Designing a nanobody against a Pullulanibacillus WYL domain-containing protein

The target, a WYL domain-containing protein from Pullulanibacillus or one domain of it: MAIKKHVGDIIEMIYLDQHGDMSQRTIKVISQRGALLVAYCYTKQSIRTFSTDNILSWKLIKRATVAS

The starting nanobody: QVQLQESGGGLVQAGGSLRLSCAASGHTSSIFMMGWFRQAPGKEREFVGAIFWGAGKTSYADSVKDRFTISRDNAKNTVYLEMNNLKPEDTAVYYCAASTAKTGRDSDPGIYNYWGQGTQVTVSS

Here is the predicted structure of the unmutated complex.
Amino acid sequence: MAIKKHVGDIIEMIYLDQHGDMSQRTIKVISQRGALLVAYCYTKQSIRTFSTDNILSWKLIKRATVAS
Amino acid sequence: QVQLQESGGGLVQAGGSLRLSCAASGHTSSIFMMGWFRQAPGKEREFVGAIFWGAGKTSYADSVKDRFTISRDNAKNTVYLEMNNLKPEDTAVYYCAASTAKTGRDSDPGIYNYWGQGTQVTVSS
Repeated sequence: MAIKKHVGDIIEMIYLDQHGDMSQRTIKVISQRGALLVAYCYTKQSIRTFSTDNILSWKLIKRATVAS
Repeated sequence: QVQLQESGGGLVQAGGSLRLSCAASGHTSSIFMMGWFRQAPGKEREFVGAIFWGAGKTSYADSVKDRFTISRDNAKNTVYLEMNNLKPEDTAVYYCAASTAKTGRDSDPGIYNYWGQGTQVTVSS
């Protein structure tokens, strides 16, 4: 079942970096522009940009509670 | 448990093409990704590439990038390695591998839980 990501959603994902390393990341969605997802990464406590092609799997942790 | 069986190996002339298949059976729902490795005589086993089930993302070693393509057939739990513009240095036993790991490096043979028996590919000059 495909679940669409929305601004403000908190998701947990398995992400493949440029070196072939898989890691679990928890992020809060800020925006998506084409193939790039801008999000706050809770692990790094910083805003990061992710390639959506490299999100190997993901699940919703918390839906944003109010429309932005 | 998961069983893997490679097929499609053989002898091919340099510049030629060959497609390998890897059929997975058993408890395949646990597989997160599948990889291809190769080992030439006297050398260490070398990562060729991988494919991730969920996203369909592929990853390749630099030495085969743009010449090899990994694909899958979800209906048959089968992964393919399409090899084009083959060179004598591609001669090796090719192994299919499967991993249930969600962390670690895709090129690290240590994260792969299941391995096939291997299929020989020989590229003549």

The site spans the target's strand residues I14, L16, G20 to S23 and I55 to S57, loop residue H19, and helical D53 and N54. The nanobody, numbered sequentially, meets it with all three binding loops, CDR1 to CDR3. Mutations are always in the nanobody, and the starting design is the first lead. Structures and binding effects alike are computed, not measured, and may be mistaken.

Problem: What do A55I in CDR2 and G104Y in CDR3 do?

Solution: Predicted binding is sharply reduced. A55 rests against target L56, and G104 makes a backbone hydrogen bond with target M22. The variant has no reliable pose; either larger side chain might crowd the interface.

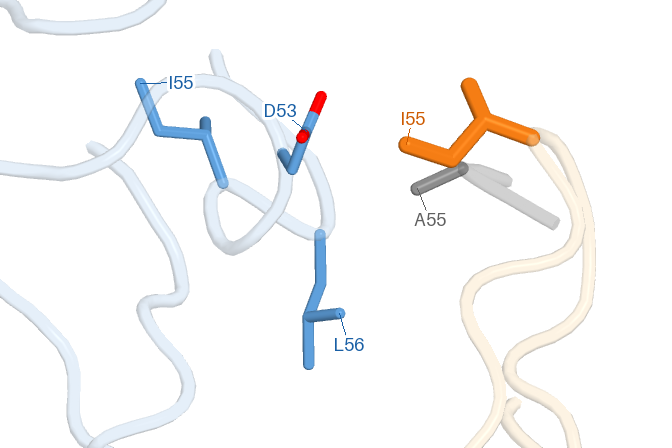
A55I overlaid on the lead's pose near target D53, I55 and L56, with old side chains gray, new ones orange and target residues blue. Only one of the repeated predictions is pictured each time, with dashes for its possible hydrogen bonds; the description keeps to bonds found in a majority of the models.

Problem: How do G54L and K57S in CDR2 fare?

Solution: The variant ranks far lower, with no dependable placement. G54 has no steady contact, but K57 lies against target L16 and L56 and hydrogen-bonds to N54. Serine may be too short to do the same.

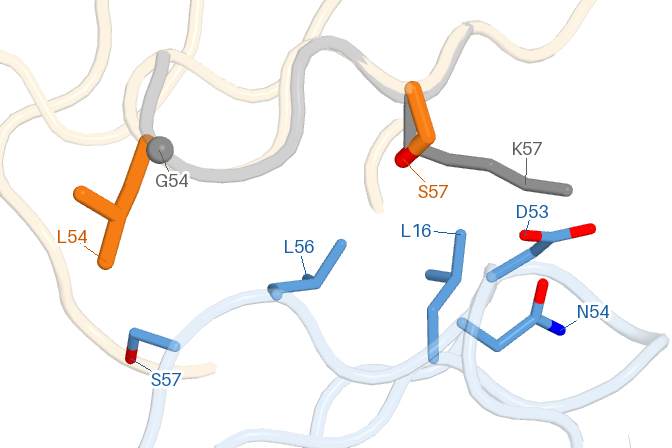
G54L and K57S overlaid on the lead's pose near target L16, N54 and L56.

Problem: What about M33I in CDR1 with G104T?

Solution: The pair is predicted to be strongly deleterious. M33 and G104 both meet target M22, through side chain and backbone respectively. Branching near the backbone could disturb either contact, but the uncertain pose leaves this open.

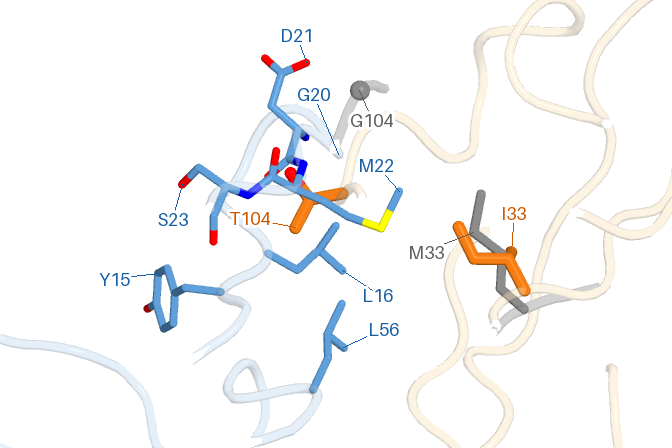
M33I and G104T overlaid on the lead's pose near target G20, D21 and M22.

Problem: Does W53L in CDR2 matter?

Solution: It is predicted to bind better and becomes the current lead. Neither tryptophan nor leucine steadily touches the target, so contacts do not explain the gain.

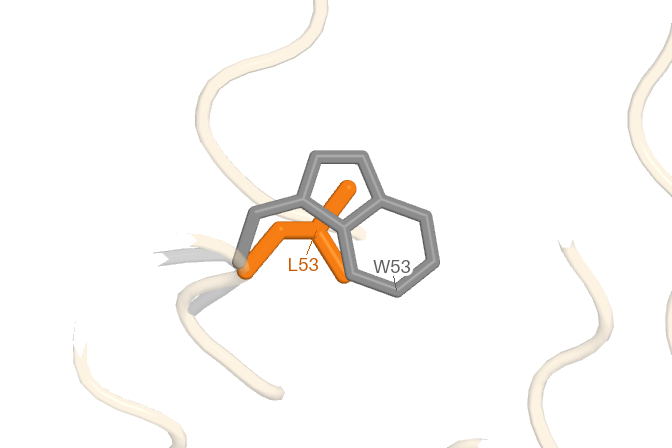
W53L, with no target residue close enough to draw.

Problem: What happens with I111R in CDR3?

Solution: It ranks lower than the current lead. I111 only grazes target M22, and the arginine variant has no clear pose. A charge may be awkward beside this nonpolar residue.

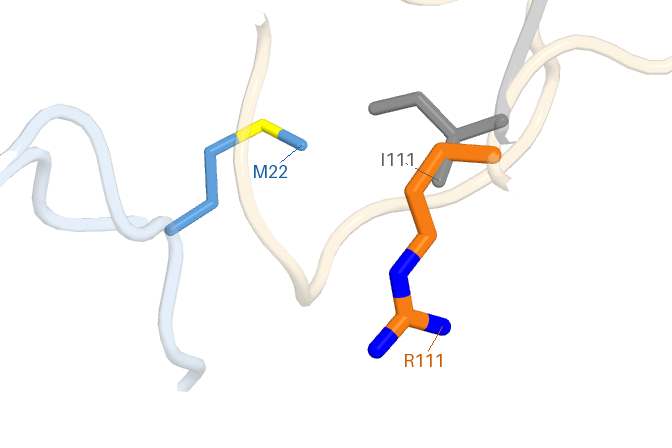
I111R beside target M22.

Problem: How do A101G and R105G in CDR3 compare with the current lead?

Solution: They are predicted to diminish binding greatly, and the pose becomes uncertain. A101 merely brushes target M22, whereas R105 lies along target D21, forms a salt bridge with it and hydrogen-bonds to the H19 backbone. Glycine cannot pair with that charge and may also loosen the loop.

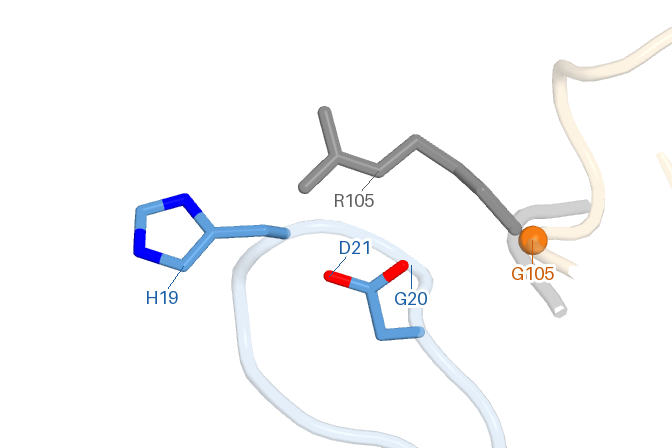
R105G overlaid on the lead's pose near target H19, G20 and D21.

Problem: What does G104R do?

Solution: Predicted binding is much reduced. With no trustworthy pose, the fate of the backbone bond to target M22 is unclear. Arginine may be hard to accommodate in this version of the loop.

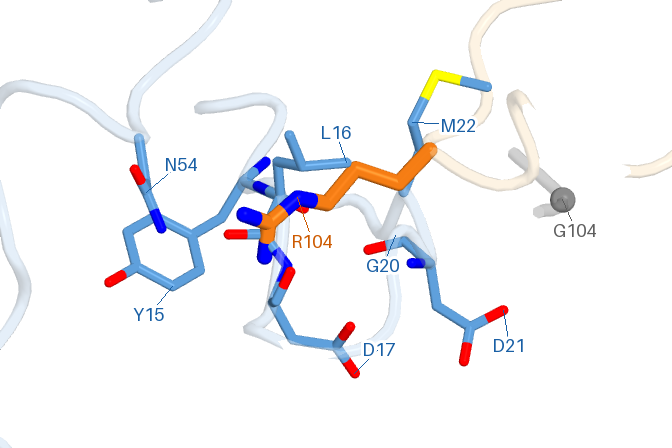
G104R overlaid on the lead's pose near target G20, D21 and M22.

Problem: What is the effect of N113D in CDR3?

Solution: It is predicted to be neutral and is not kept. Neither residue holds a contact with the target, so the added charge probably has little to act on.

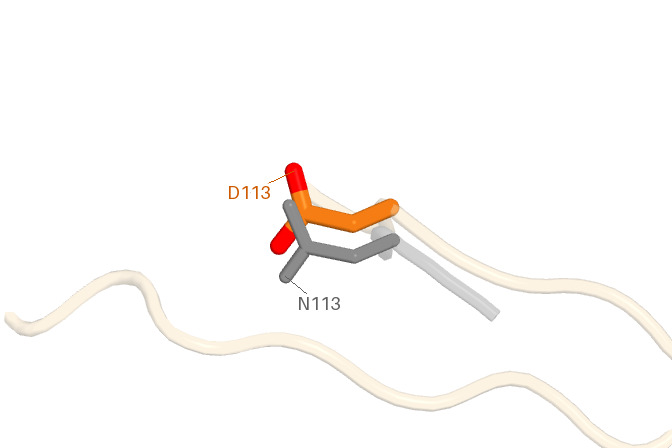
N113D, with no target residue close enough to draw.

Problem: How does K102A fare with R105D?

Solution: This CDR3 variant ranks much lower and lacks a convincing pose. K102 leans on target I14, which alanine may not reach. Aspartate at 105 would face the like charge of target D21, plausibly turning attraction into repulsion.

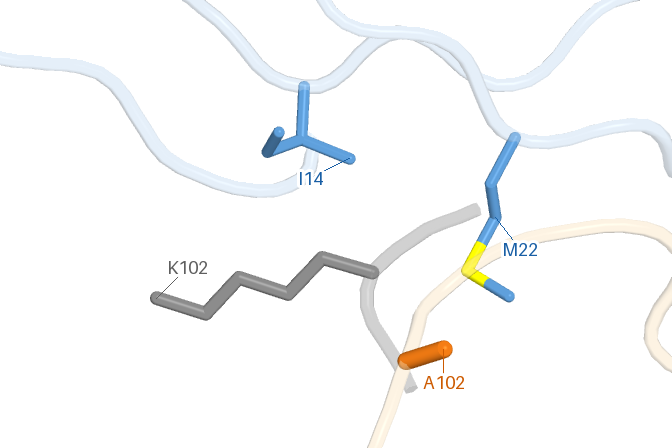
K102A overlaid on the lead's pose near target I14 and M22.

Problem: What follows from F32Y in CDR1 and D106W in CDR3?

Solution: The variant is predicted to bind far worse, with no settled pose. F32 sits against the nonpolar target residues I14, M22 and L56, where a hydroxyl may be unwelcome. D106 touches target G20 and shares a backbone hydrogen bond with it; tryptophan may be too bulky there.

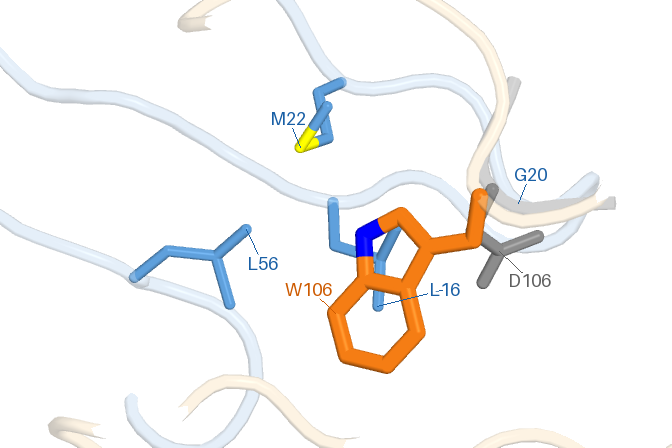
D106W near target L16, G20, M22 and L56.

Problem: What does A101I change?

Solution: Predicted binding is reduced. Alanine's faint contact with target M22 gives way to an uncertain pose. Contacts offer little explanation, though isoleucine might alter the loop's shape.

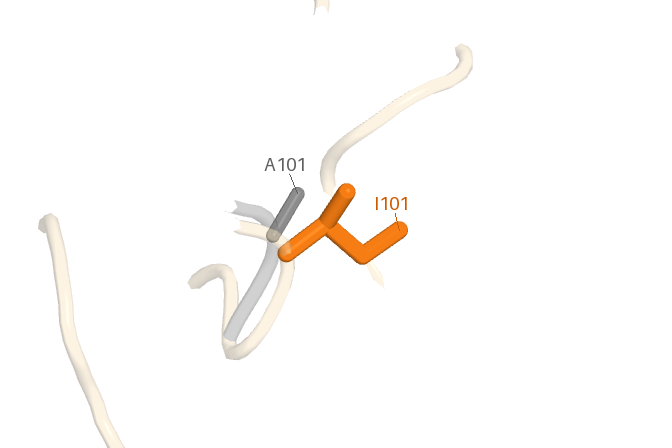
A101I, with no target residue close enough to draw.

Problem: What do G54R and K102R do together?

Solution: Predicted binding is essentially unchanged, so the current lead stays. R54 only skims target L56 and S57, while R102 rests on I14 as lysine does. Either long side chain seems able to cover I14.

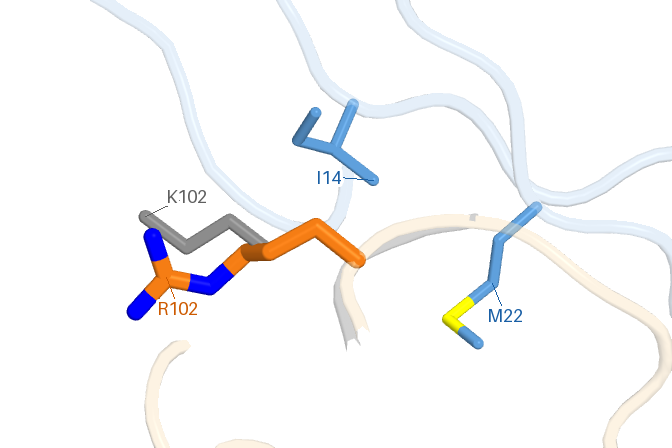
K102R near target I14 and M22.

Problem: How does M33A fare with R105S?

Solution: The pair is predicted to be highly deleterious, and no firm pose emerges. Alanine offers less surface to target M22, and serine cannot form the salt bridge with D21. Either loss could be responsible.

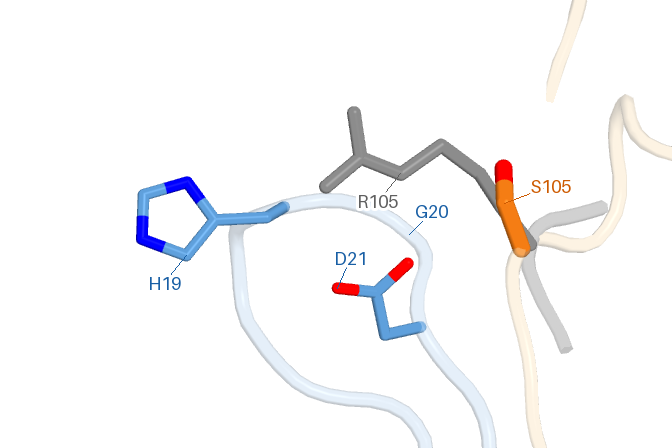
R105S near target H19, G20 and D21.

Problem: What about T103S and D106L in CDR3?

Solution: They are predicted to boost binding, and both join the current lead. S103 grazes target M22 just as threonine does. L106 keeps the backbone bond with target G20 and now nestles against L16 and M22, while nanobody K57 gains packing against target N54. Covering nonpolar surface with leucine is a plausible cause, though neither mutation is tested alone.

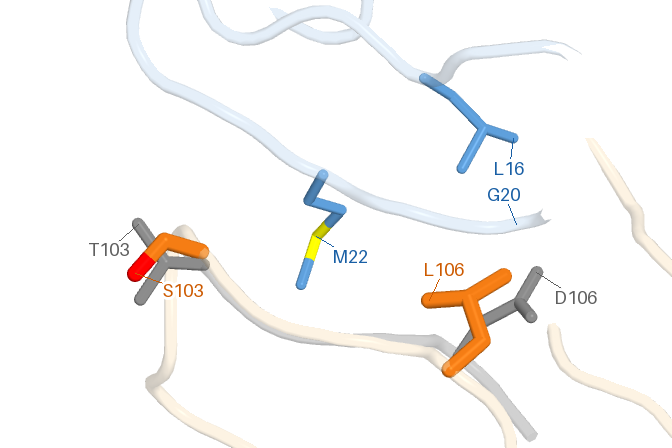
T103S and D106L near target L16, G20 and M22.

Problem: What happens with F32V and L106K?

Solution: The variant ranks far below the current lead, without a reliable pose. Valine may be too small to span target I14, M22 and L56, and lysine brings a charge to where leucine covers L16 and M22.

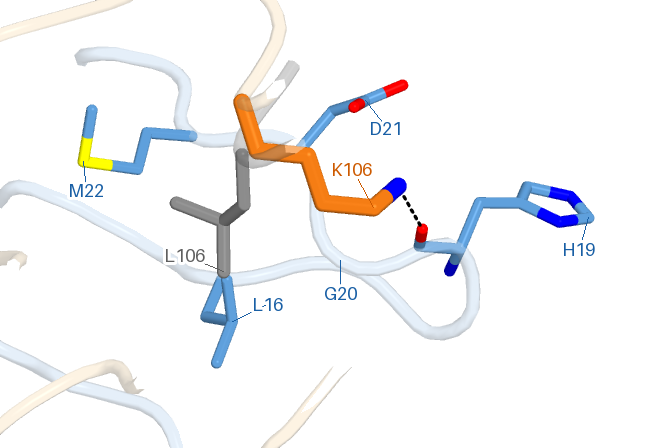
L106K near target L16, G20 and M22.

Problem: How does G104R fare with L106I?

Solution: Predicted binding is improved, and this becomes the current lead. R104 keeps the backbone bond with target M22. I106 keeps the one with G20 and packs against L16, M22 and now G20. Nanobody F52 loses contact with target M22, and K57 with L56. G104R alone ranks far lower in the earlier lead, so its effect seems to depend on neighbors at 103 and 106; the gain cannot be assigned to either mutation.

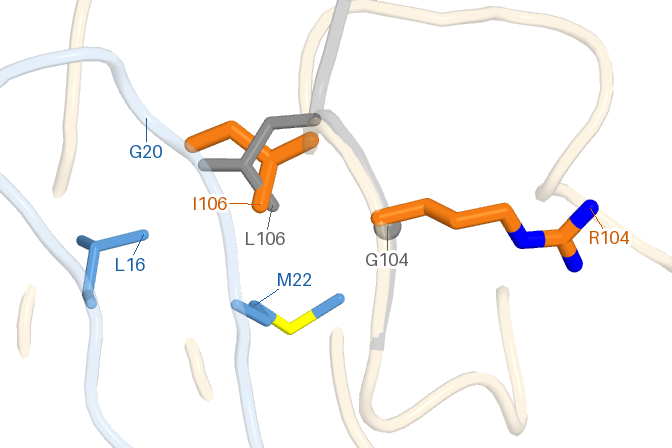
G104R and L106I near target L16, G20 and M22.

Problem: What do F52Q and K57R in CDR2 do?

Solution: They are predicted to diminish binding severely, leaving the pose unresolved. F52 covers target L16 and L56, which probably suit polar glutamine poorly. Arginine retains the charge of K57 but may not reproduce its fit against target L16 and N54.

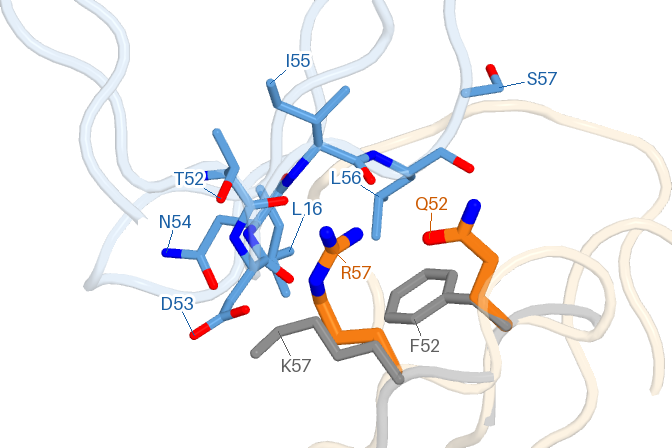
F52Q and K57R overlaid on the lead's pose near target L16, N54 and L56.

The best design carries W53L, T103S, G104R and D106I. It ranks far higher than the start, and its predicted interface is moderately confident.

Its sequence: QVQLQESGGGLVQAGGSLRLSCAASGHTSSIFMMGWFRQAPGKEREFVGAIFLGAGKTSYADSVKDRFTISRDNAKNTVYLEMNNLKPEDTAVYYCAASTAKSRRISDPGIYNYWGQGTQVTVSS

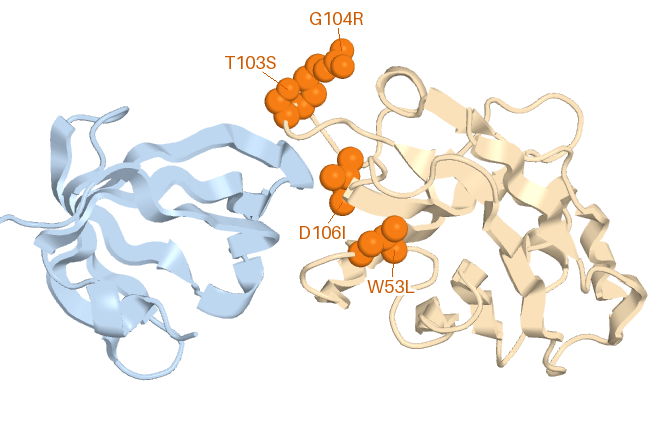
The final complex, with the target pale blue, the nanobody pale orange and side chains that differ from the start as orange spheres.

The predictions favor a binder that covers the target's nonpolar I14, L16, M22 and L56. On the nanobody, that means aromatic F32 and F52, flexible M33, small A55, lysine or arginine at 102, and leucine or isoleucine at 106. They also favor backbone hydrogen bonds from 104 and 106 to target M22 and G20, flanking R105 paired with target D21, and K57 bonded to target N54. Leucine is preferred to tryptophan at 53, without a direct contact.

The predictions argue against isoleucine at 101, arginine at 111, and enlarging 104 without regard to its neighbors. Shortening or reversing the charge of R105, placing lysine or tryptophan at 106, and replacing F32, M33, F52, A55 or K57 also look risky, although that evidence comes only from paired mutations.